The starting design is a nanobody modelled against a RelE/ParE family toxin from a Bacteroidota type II toxin-antitoxin system. Its CDR1, CDR2 and framework cradle one target helix, while CDR3 follows a strand and reaches a second helix.

Target: MAYRLQFFDEVIVDIQEAKNWYKEQKDGLEIKFSLAVEIALERITKFPTAYSIRYKNIRLIYTKTFPYVIHYYVDELHQLVVITAIVHRKRHPDTARKRV

Starting design: EVQLLESGGGEVQPGGSLRLSCAASGFTFSTYIMSWYRQAPGKQREWVSTILSSGRTRYAESVKGRFTISRDNAKNTLYLQMSSLRAEDTAVYYCAAFNGRVISPVILPFLLDPYWGQGTLVTVKP

Modelled complex:
Amino acid sequence: MAYRLQFFDEVIVDIQEAKNWYKEQKDGLEIKFSLAVEIALERITKFPTAYSIRYKNIRLIYTKTFPYVIHYYVDELHQLVVITAIVHRKRHPDTARKRV
Amino acid sequence: EVQLLESGGGEVQPGGSLRLSCAASGFTFSTYIMSWYRQAPGKQREWVSTILSSGRTRYAESVKGRFTISRDNAKNTLYLQMSSLRAEDTAVYYCAAFNGRVISPVILPFLLDPYWGQGTLVTVKP
Repeated sequence: MAYRLQFFDEVIVDIQEAKNWYKEQKDGLEIKFSLAVEIALERITKFPTAYSIRYKNIRLIYTKTFPYVIHYYVDELHQLVVITAIVHRKRHPDTARKRV
Repeated sequence: EVQLLESGGGEVQPGGSLRLSCAASGFTFSTYIMSWYRQAPGKQREWVSTILSSGRTRYAESVKGRFTISRDNAKNTLYLQMSSLRAEDTAVYYCAAFNGRVISPVILPFLLDPYWGQGTLVTVKP
């Protein structure tokens, strides 16, 4: 059975800012971005521990095509994948690290 | 049942100001992430601003410095103070509410599906 998702509040804005930026570049690009994120999220809900821990208890998955990284931890007791950040790969690493 | 009811729209001259309100019910307002979106005629809905449950705010670049989002958790009300209005701000403005709690691993088409209000029209006259 796949794990469930939970988002930090800041991730909602991460998504809104990214989608808004891609929409400003080209109509429809924000939809392609969203699909790339959804594919990555689906993978980590099916295989929550497939990627190694990078700092504290946080694991990373990169989106295909788009230069974004999803930061998450696994709550095995409640079968949750908790998303802590969705940020551009060139963003200062403290942006995501300071949330945990 | 979640309900979001926007108000405060109207006609205004360029450079003018308006304050929009969104009255919320049917959920614990203080724990939700609240946003404003807008839709100009013939265009798709676009993000304007978000206020987190913590009170932190974010803005689309096109409105930064001119719009201020705020919330009153005691009144279950979201606000958008708009100033220095321009013709391109003409749109129907929508309140949106996001629950960041547990989401099932079903398909997340177009990432995030908030509750929406009915909208309030803002017209900036030439």

All structures and binding changes here are computed, with none measured in a laboratory. Numbering is sequential along each chain, not by an antibody scheme. Each trial makes replacements in the parent, the best nanobody so far; residues are the binder's unless marked as the target's.

Problem: What do p.Leu52Gly in CDR2 and p.Arg101Lys in CDR3 do?

Solution: They are predicted to weaken binding greatly, so the parent stays. Leu52 covers target Asp9, Glu10 and Val13, whereas Arg101 only grazes the strand. The variant has no reliable placement, but losing leucine's side chain is a plausible cause.

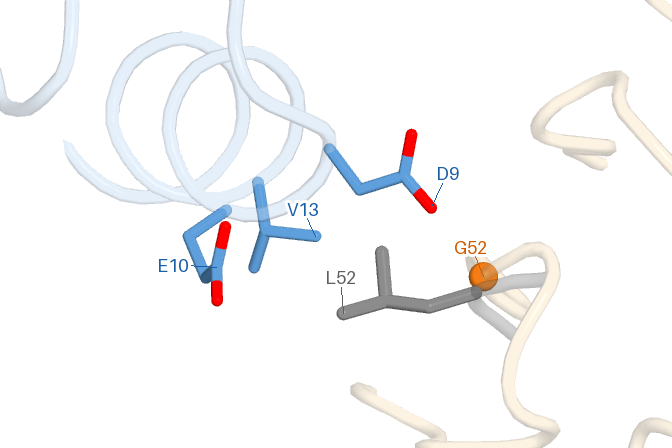
The p.Leu52Gly site, old side chain gray and new residue orange, with target Asp9, Glu10 and Val13 in blue. In every panel, a dashed line is a polar contact in that particular model; only those that persist from model to model count as bonds in the text.

Problem: How does p.Leu52Phe fare with p.Leu111Pro in CDR3?

Solution: Affinity is expected to fall sharply, and neither is kept. Phe52 retains leucine's partners, but Pro111 gives up packing against target Ile15, Ser34, Val37 and Glu38, plus backbone hydrogen bonds to target Lys19 and Glu38. The nanobody shifts. Proline's short reach and missing amide hydrogen may contribute.

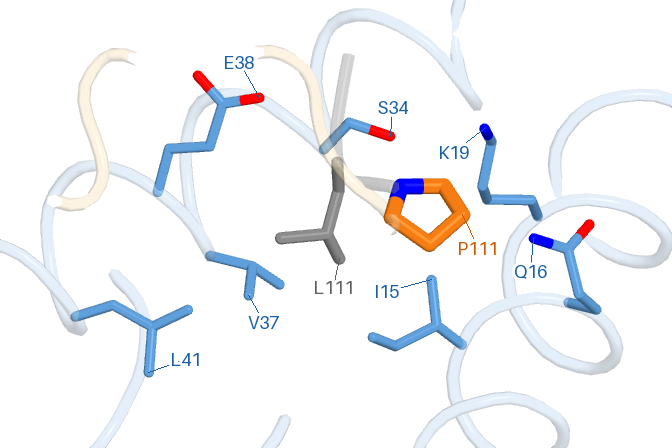
p.Leu111Pro among target Ile15, Lys19, Ser34, Val37 and Glu38.

Problem: What follows from p.Phe98Ile and p.Ile103Met, both in CDR3?

Solution: Predicted binding weakens greatly, leaving the parent in place. Ile98 still meets target Ile12. Met103, however, trades a backbone bond to target Leu5 and packing against target Phe7 for contacts with target Arg4, suggesting a poorer fit along the strand.

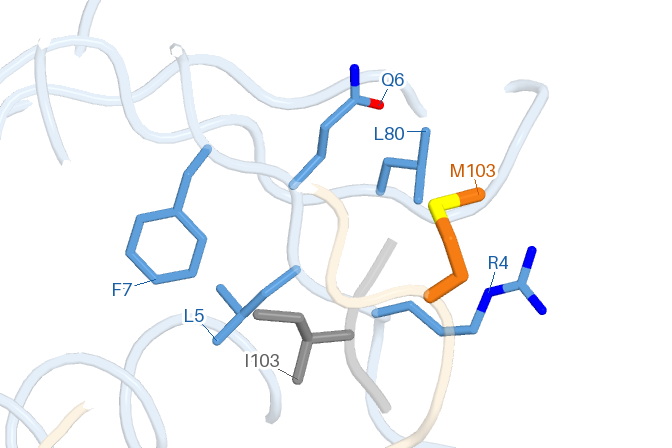
p.Ile103Met beside target Arg4, Leu5 and Phe7.

Problem: What about p.Leu52His with p.Phe110Lys in CDR3?

Solution: This pair is expected to reduce affinity severely and is dropped. In the parent, Leu52 rests against target Val13 and its acidic neighbours, and Phe110 against target Ile31. More polar side chains may suit one of these sites poorly, though no dependable model shows which.

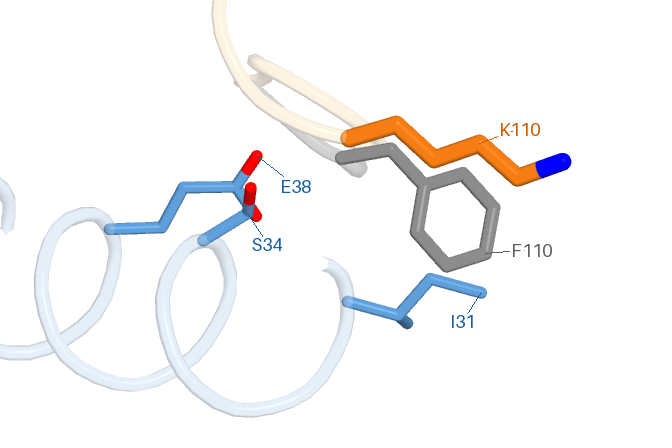
p.Phe110Lys near target Ile31, Ser34 and Glu38.

Problem: How does the design respond to p.Thr50Trp in CDR2 and p.Pro109Lys in CDR3?

Solution: Much weaker binding is predicted, and the parent stands. Thr50 touches target Val13 and hydrogen-bonds to target Gln16; Pro109 hardly reaches the target. The variant's placement is uncertain, but tryptophan cannot reproduce threonine's compact hydroxyl contact.

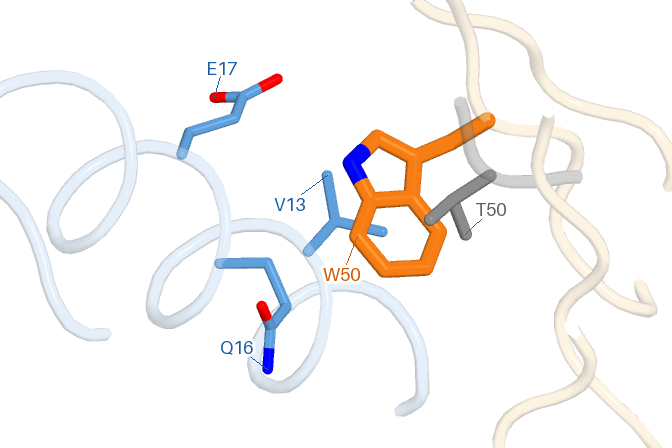
p.Thr50Trp with target Val13, Gln16 and Glu17.

Problem: What happens with p.Ile33Ala in CDR1 and p.Phe98Gly?

Solution: Expected affinity drops steeply, so both are discarded. Ile33 and Phe98 each lean on target Ile12, and Ile33 also meets target Asp9. Shrinking both probably strips away hydrophobic cover, although no trustworthy complex emerges.

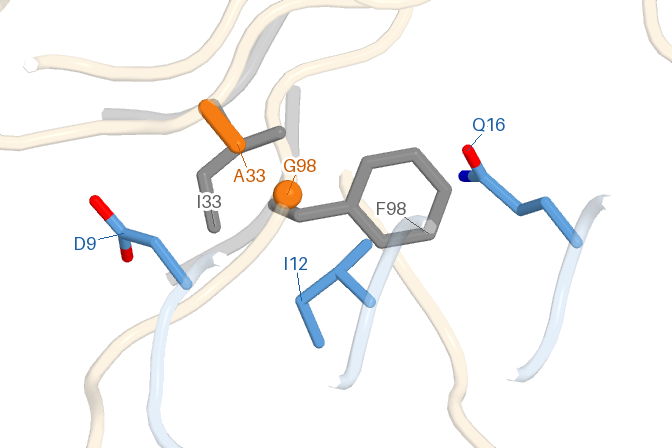
p.Ile33Ala and p.Phe98Gly around target Asp9, Ile12 and Gln16.

Problem: What if p.Ile33Ala comes with p.Thr57Ala in CDR2?

Solution: Predicted binding is essentially unchanged, and the parent is retained. Ala33 keeps target Ile12 but leaves target Asp9, which gains a backbone bond from Ser53. Position 57 makes no lasting contact either way. This tolerance points toward Gly98, alone or in combination, in the previous trial.

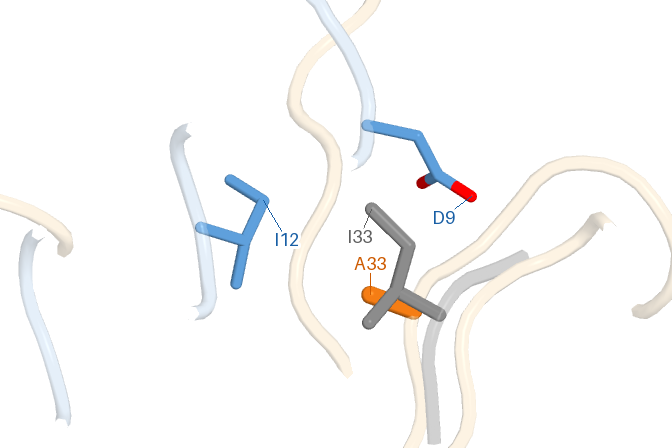
p.Ile33Ala facing target Asp9 and Ile12.

Problem: What comes of p.Val106Ser and p.Leu108Ile in CDR3?

Solution: They are predicted to strengthen binding, and both enter the parent. Ser106 brushes target Leu5, where valine had no stable contact, and Ile108 lies against target Glu38 as leucine did. Framework Gln44 and Arg45 gain contacts with target Lys23, while some CDR3 contacts lapse. The loop may settle differently, but neither replacement can be credited alone.

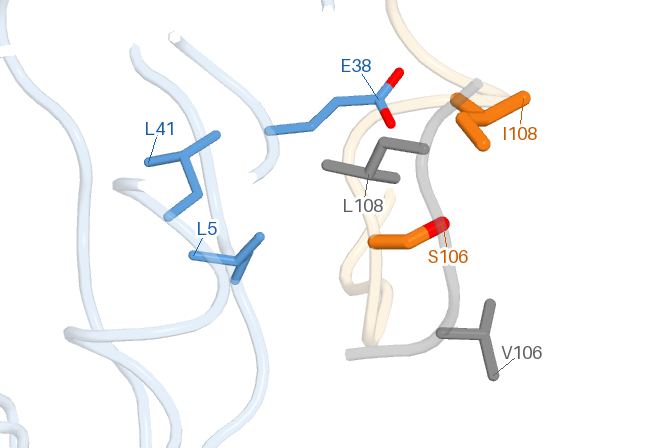
p.Leu108Ile and p.Val106Ser with target Leu5, Glu38 and Leu41.

Problem: How do p.Thr50Phe and the reversion p.Ile108Leu compare with this parent?

Solution: A large loss of affinity is expected; neither carries forward. The variant cannot be placed reliably. Since leucine at 108 already served in the starting design, suspicion falls on Phe50, which cannot hydrogen-bond to target Gln16 as threonine does.

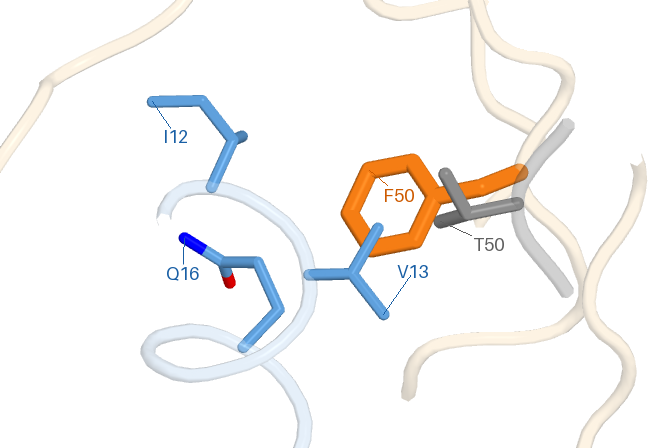
p.Thr50Phe beside target Ile12, Val13 and Gln16.

Problem: What is the effect of p.Thr50Val with p.Leu111Val?

Solution: Binding is predicted to weaken drastically, and the parent remains. Val50 matches threonine's size but lacks its hydroxyl for target Gln16, while Val111 shortens a side chain that reaches target Ile15. Without a credible bound structure, either loss could be responsible.

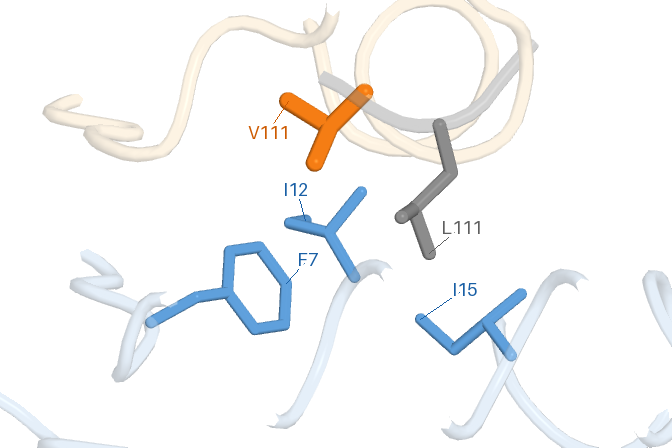
p.Leu111Val near target Phe7, Ile12 and Ile15.

Problem: Where do p.Ile33Val and p.Pro109Arg lead?

Solution: The pair is expected to enhance affinity and joins the parent. Val33 preserves packing with target Asp9 and Ile12, and Leu112 gains contact with that isoleucine. Arg109 just reaches target Glu38, where proline had no steady partner. Charge attraction might help, though the contact is marginal and Arg56 loses a salt bridge to target Glu10.

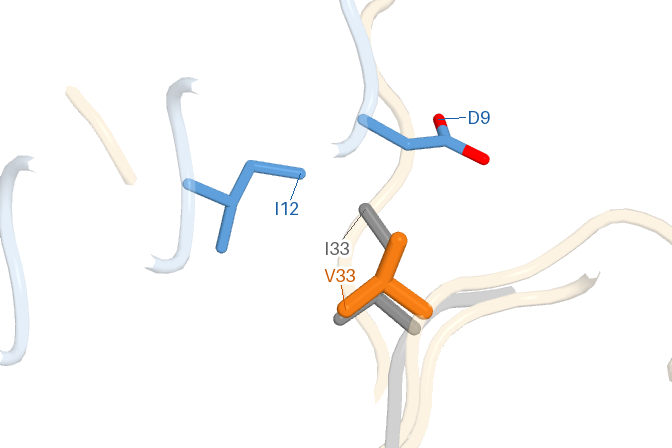
p.Ile33Val against target Asp9 and Ile12.

Problem: What do p.Ile107Asp and p.Asp113Leu do in CDR3?

Solution: Expected affinity stays about level, so the parent is kept. Neither position holds a consistent target contact before or after, which probably explains why moving a charge matters little.

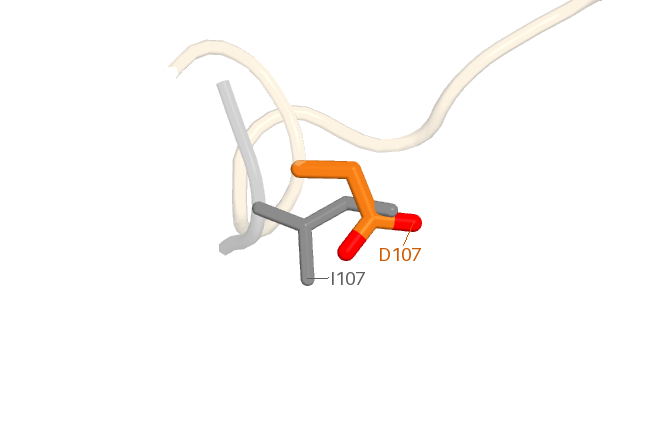
p.Ile107Asp, with no target residue close enough to draw.

Problem: How do p.Phe98Tyr and p.Phe110Arg fare?

Solution: They leave predicted binding much the same and are not adopted. Tyr98 keeps its ring against target Ile12 and adds a hydrogen bond to target Gln16, without evident net benefit. Position 110 has no persistent contact in this parent or the variant.

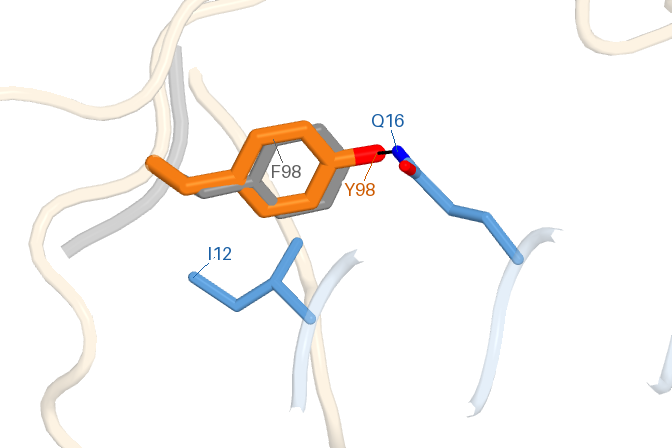
p.Phe98Tyr with target Ile12 and Gln16.

Problem: What results from p.Ser104Pro and p.Pro114Gly in CDR3?

Solution: Stronger binding is predicted, making this the new parent. Neither site steadily touches the target before or after. Elsewhere, Arg101 gains packing with target Gln6, and Ile107 with target Glu38 and Glu42, while Ile108 leaves target Leu5. Proline restricts the backbone and glycine frees it, so the loop may be reshaped.

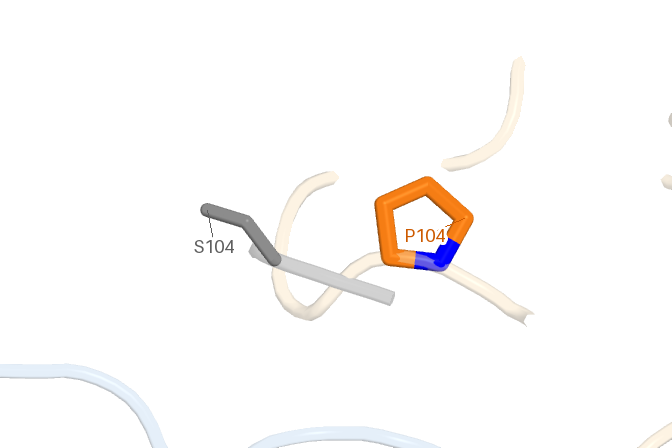
p.Ser104Pro, with no target residue within drawing distance.

Problem: What happens on combining p.Ile103Leu and p.Arg109Tyr?

Solution: They are expected to reduce affinity and are set aside. Leu103 forms a backbone bond with target Leu5 but loses isoleucine's packing against target Leu5 and Phe7. Tyr109, like arginine, only skims target Glu38. The new Arg101 and Ile107 contacts also vanish, suggesting a less snug loop.

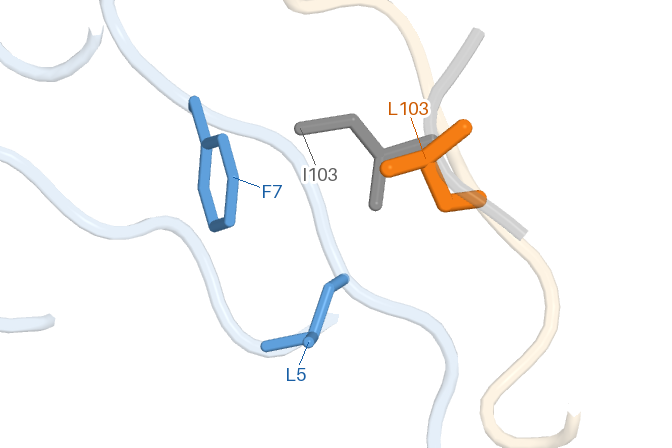
p.Ile103Leu alongside target Leu5 and Phe7.

Problem: How does p.Leu52Arg perform with p.Leu111Met?

Solution: Predicted binding is far weaker, and the parent holds. The two leucines fit separate patches, around target Val13 and around target Ile15 and Val37. No reliable arrangement is found for the variant; longer, flexible side chains may fit poorly, despite the acidic target residues near position 52.

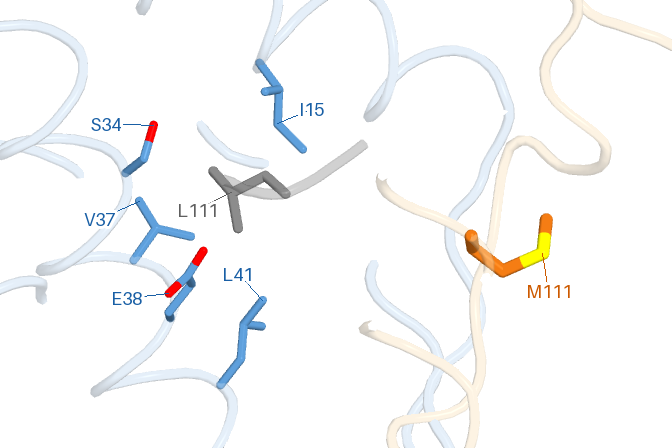
p.Leu111Met laid onto the parent's pose, with target Ile15, Ser34, Val37, Glu38 and Leu41.

The best design overall carries p.Ile33Val, p.Ser104Pro, p.Val106Ser, p.Leu108Ile, p.Pro109Arg and p.Pro114Gly. It is predicted to bind far more strongly than the start, through a confidently modelled interface.

Final design: EVQLLESGGGEVQPGGSLRLSCAASGFTFSTYVMSWYRQAPGKQREWVSTILSSGRTRYAESVKGRFTISRDNAKNTLYLQMSSLRAEDTAVYYCAAFNGRVIPPSIIRFLLDGYWGQGTLVTVKP

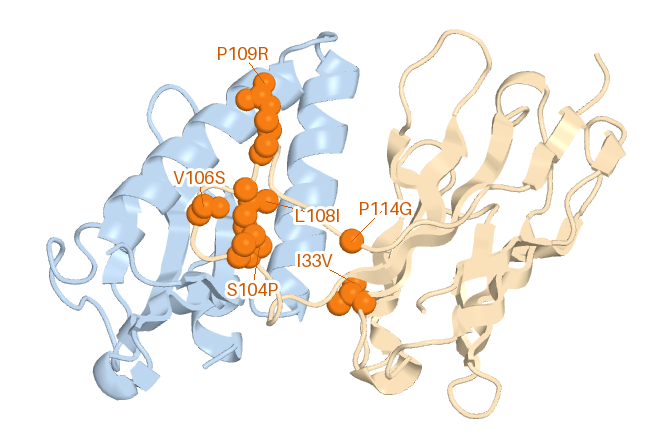
The whole final complex, target pale blue and binder pale orange, with side chains that differ from the start as orange spheres.

For this target, the predictions favor a polar centre flanked by hydrophobic packing. Ser35, Tyr37, Trp47 and Thr50 hydrogen-bond to target Gln16, and Arg58 pairs with target Glu17. Around them, the preferred residues are leucine at 52 over target Val13, a modest aliphatic group at 33 and an aromatic ring at 98 against target Ile12, isoleucine at 103 along the strand, and leucine at 111 between the helices.

Predicted gains come from conservative replacements and changes at CDR3 positions with little direct contact. The models discourage removing the hydroxyl at 50 or the ring at 98, and replacing Leu52, Ile103 or Leu111, although each warning rests on paired replacements.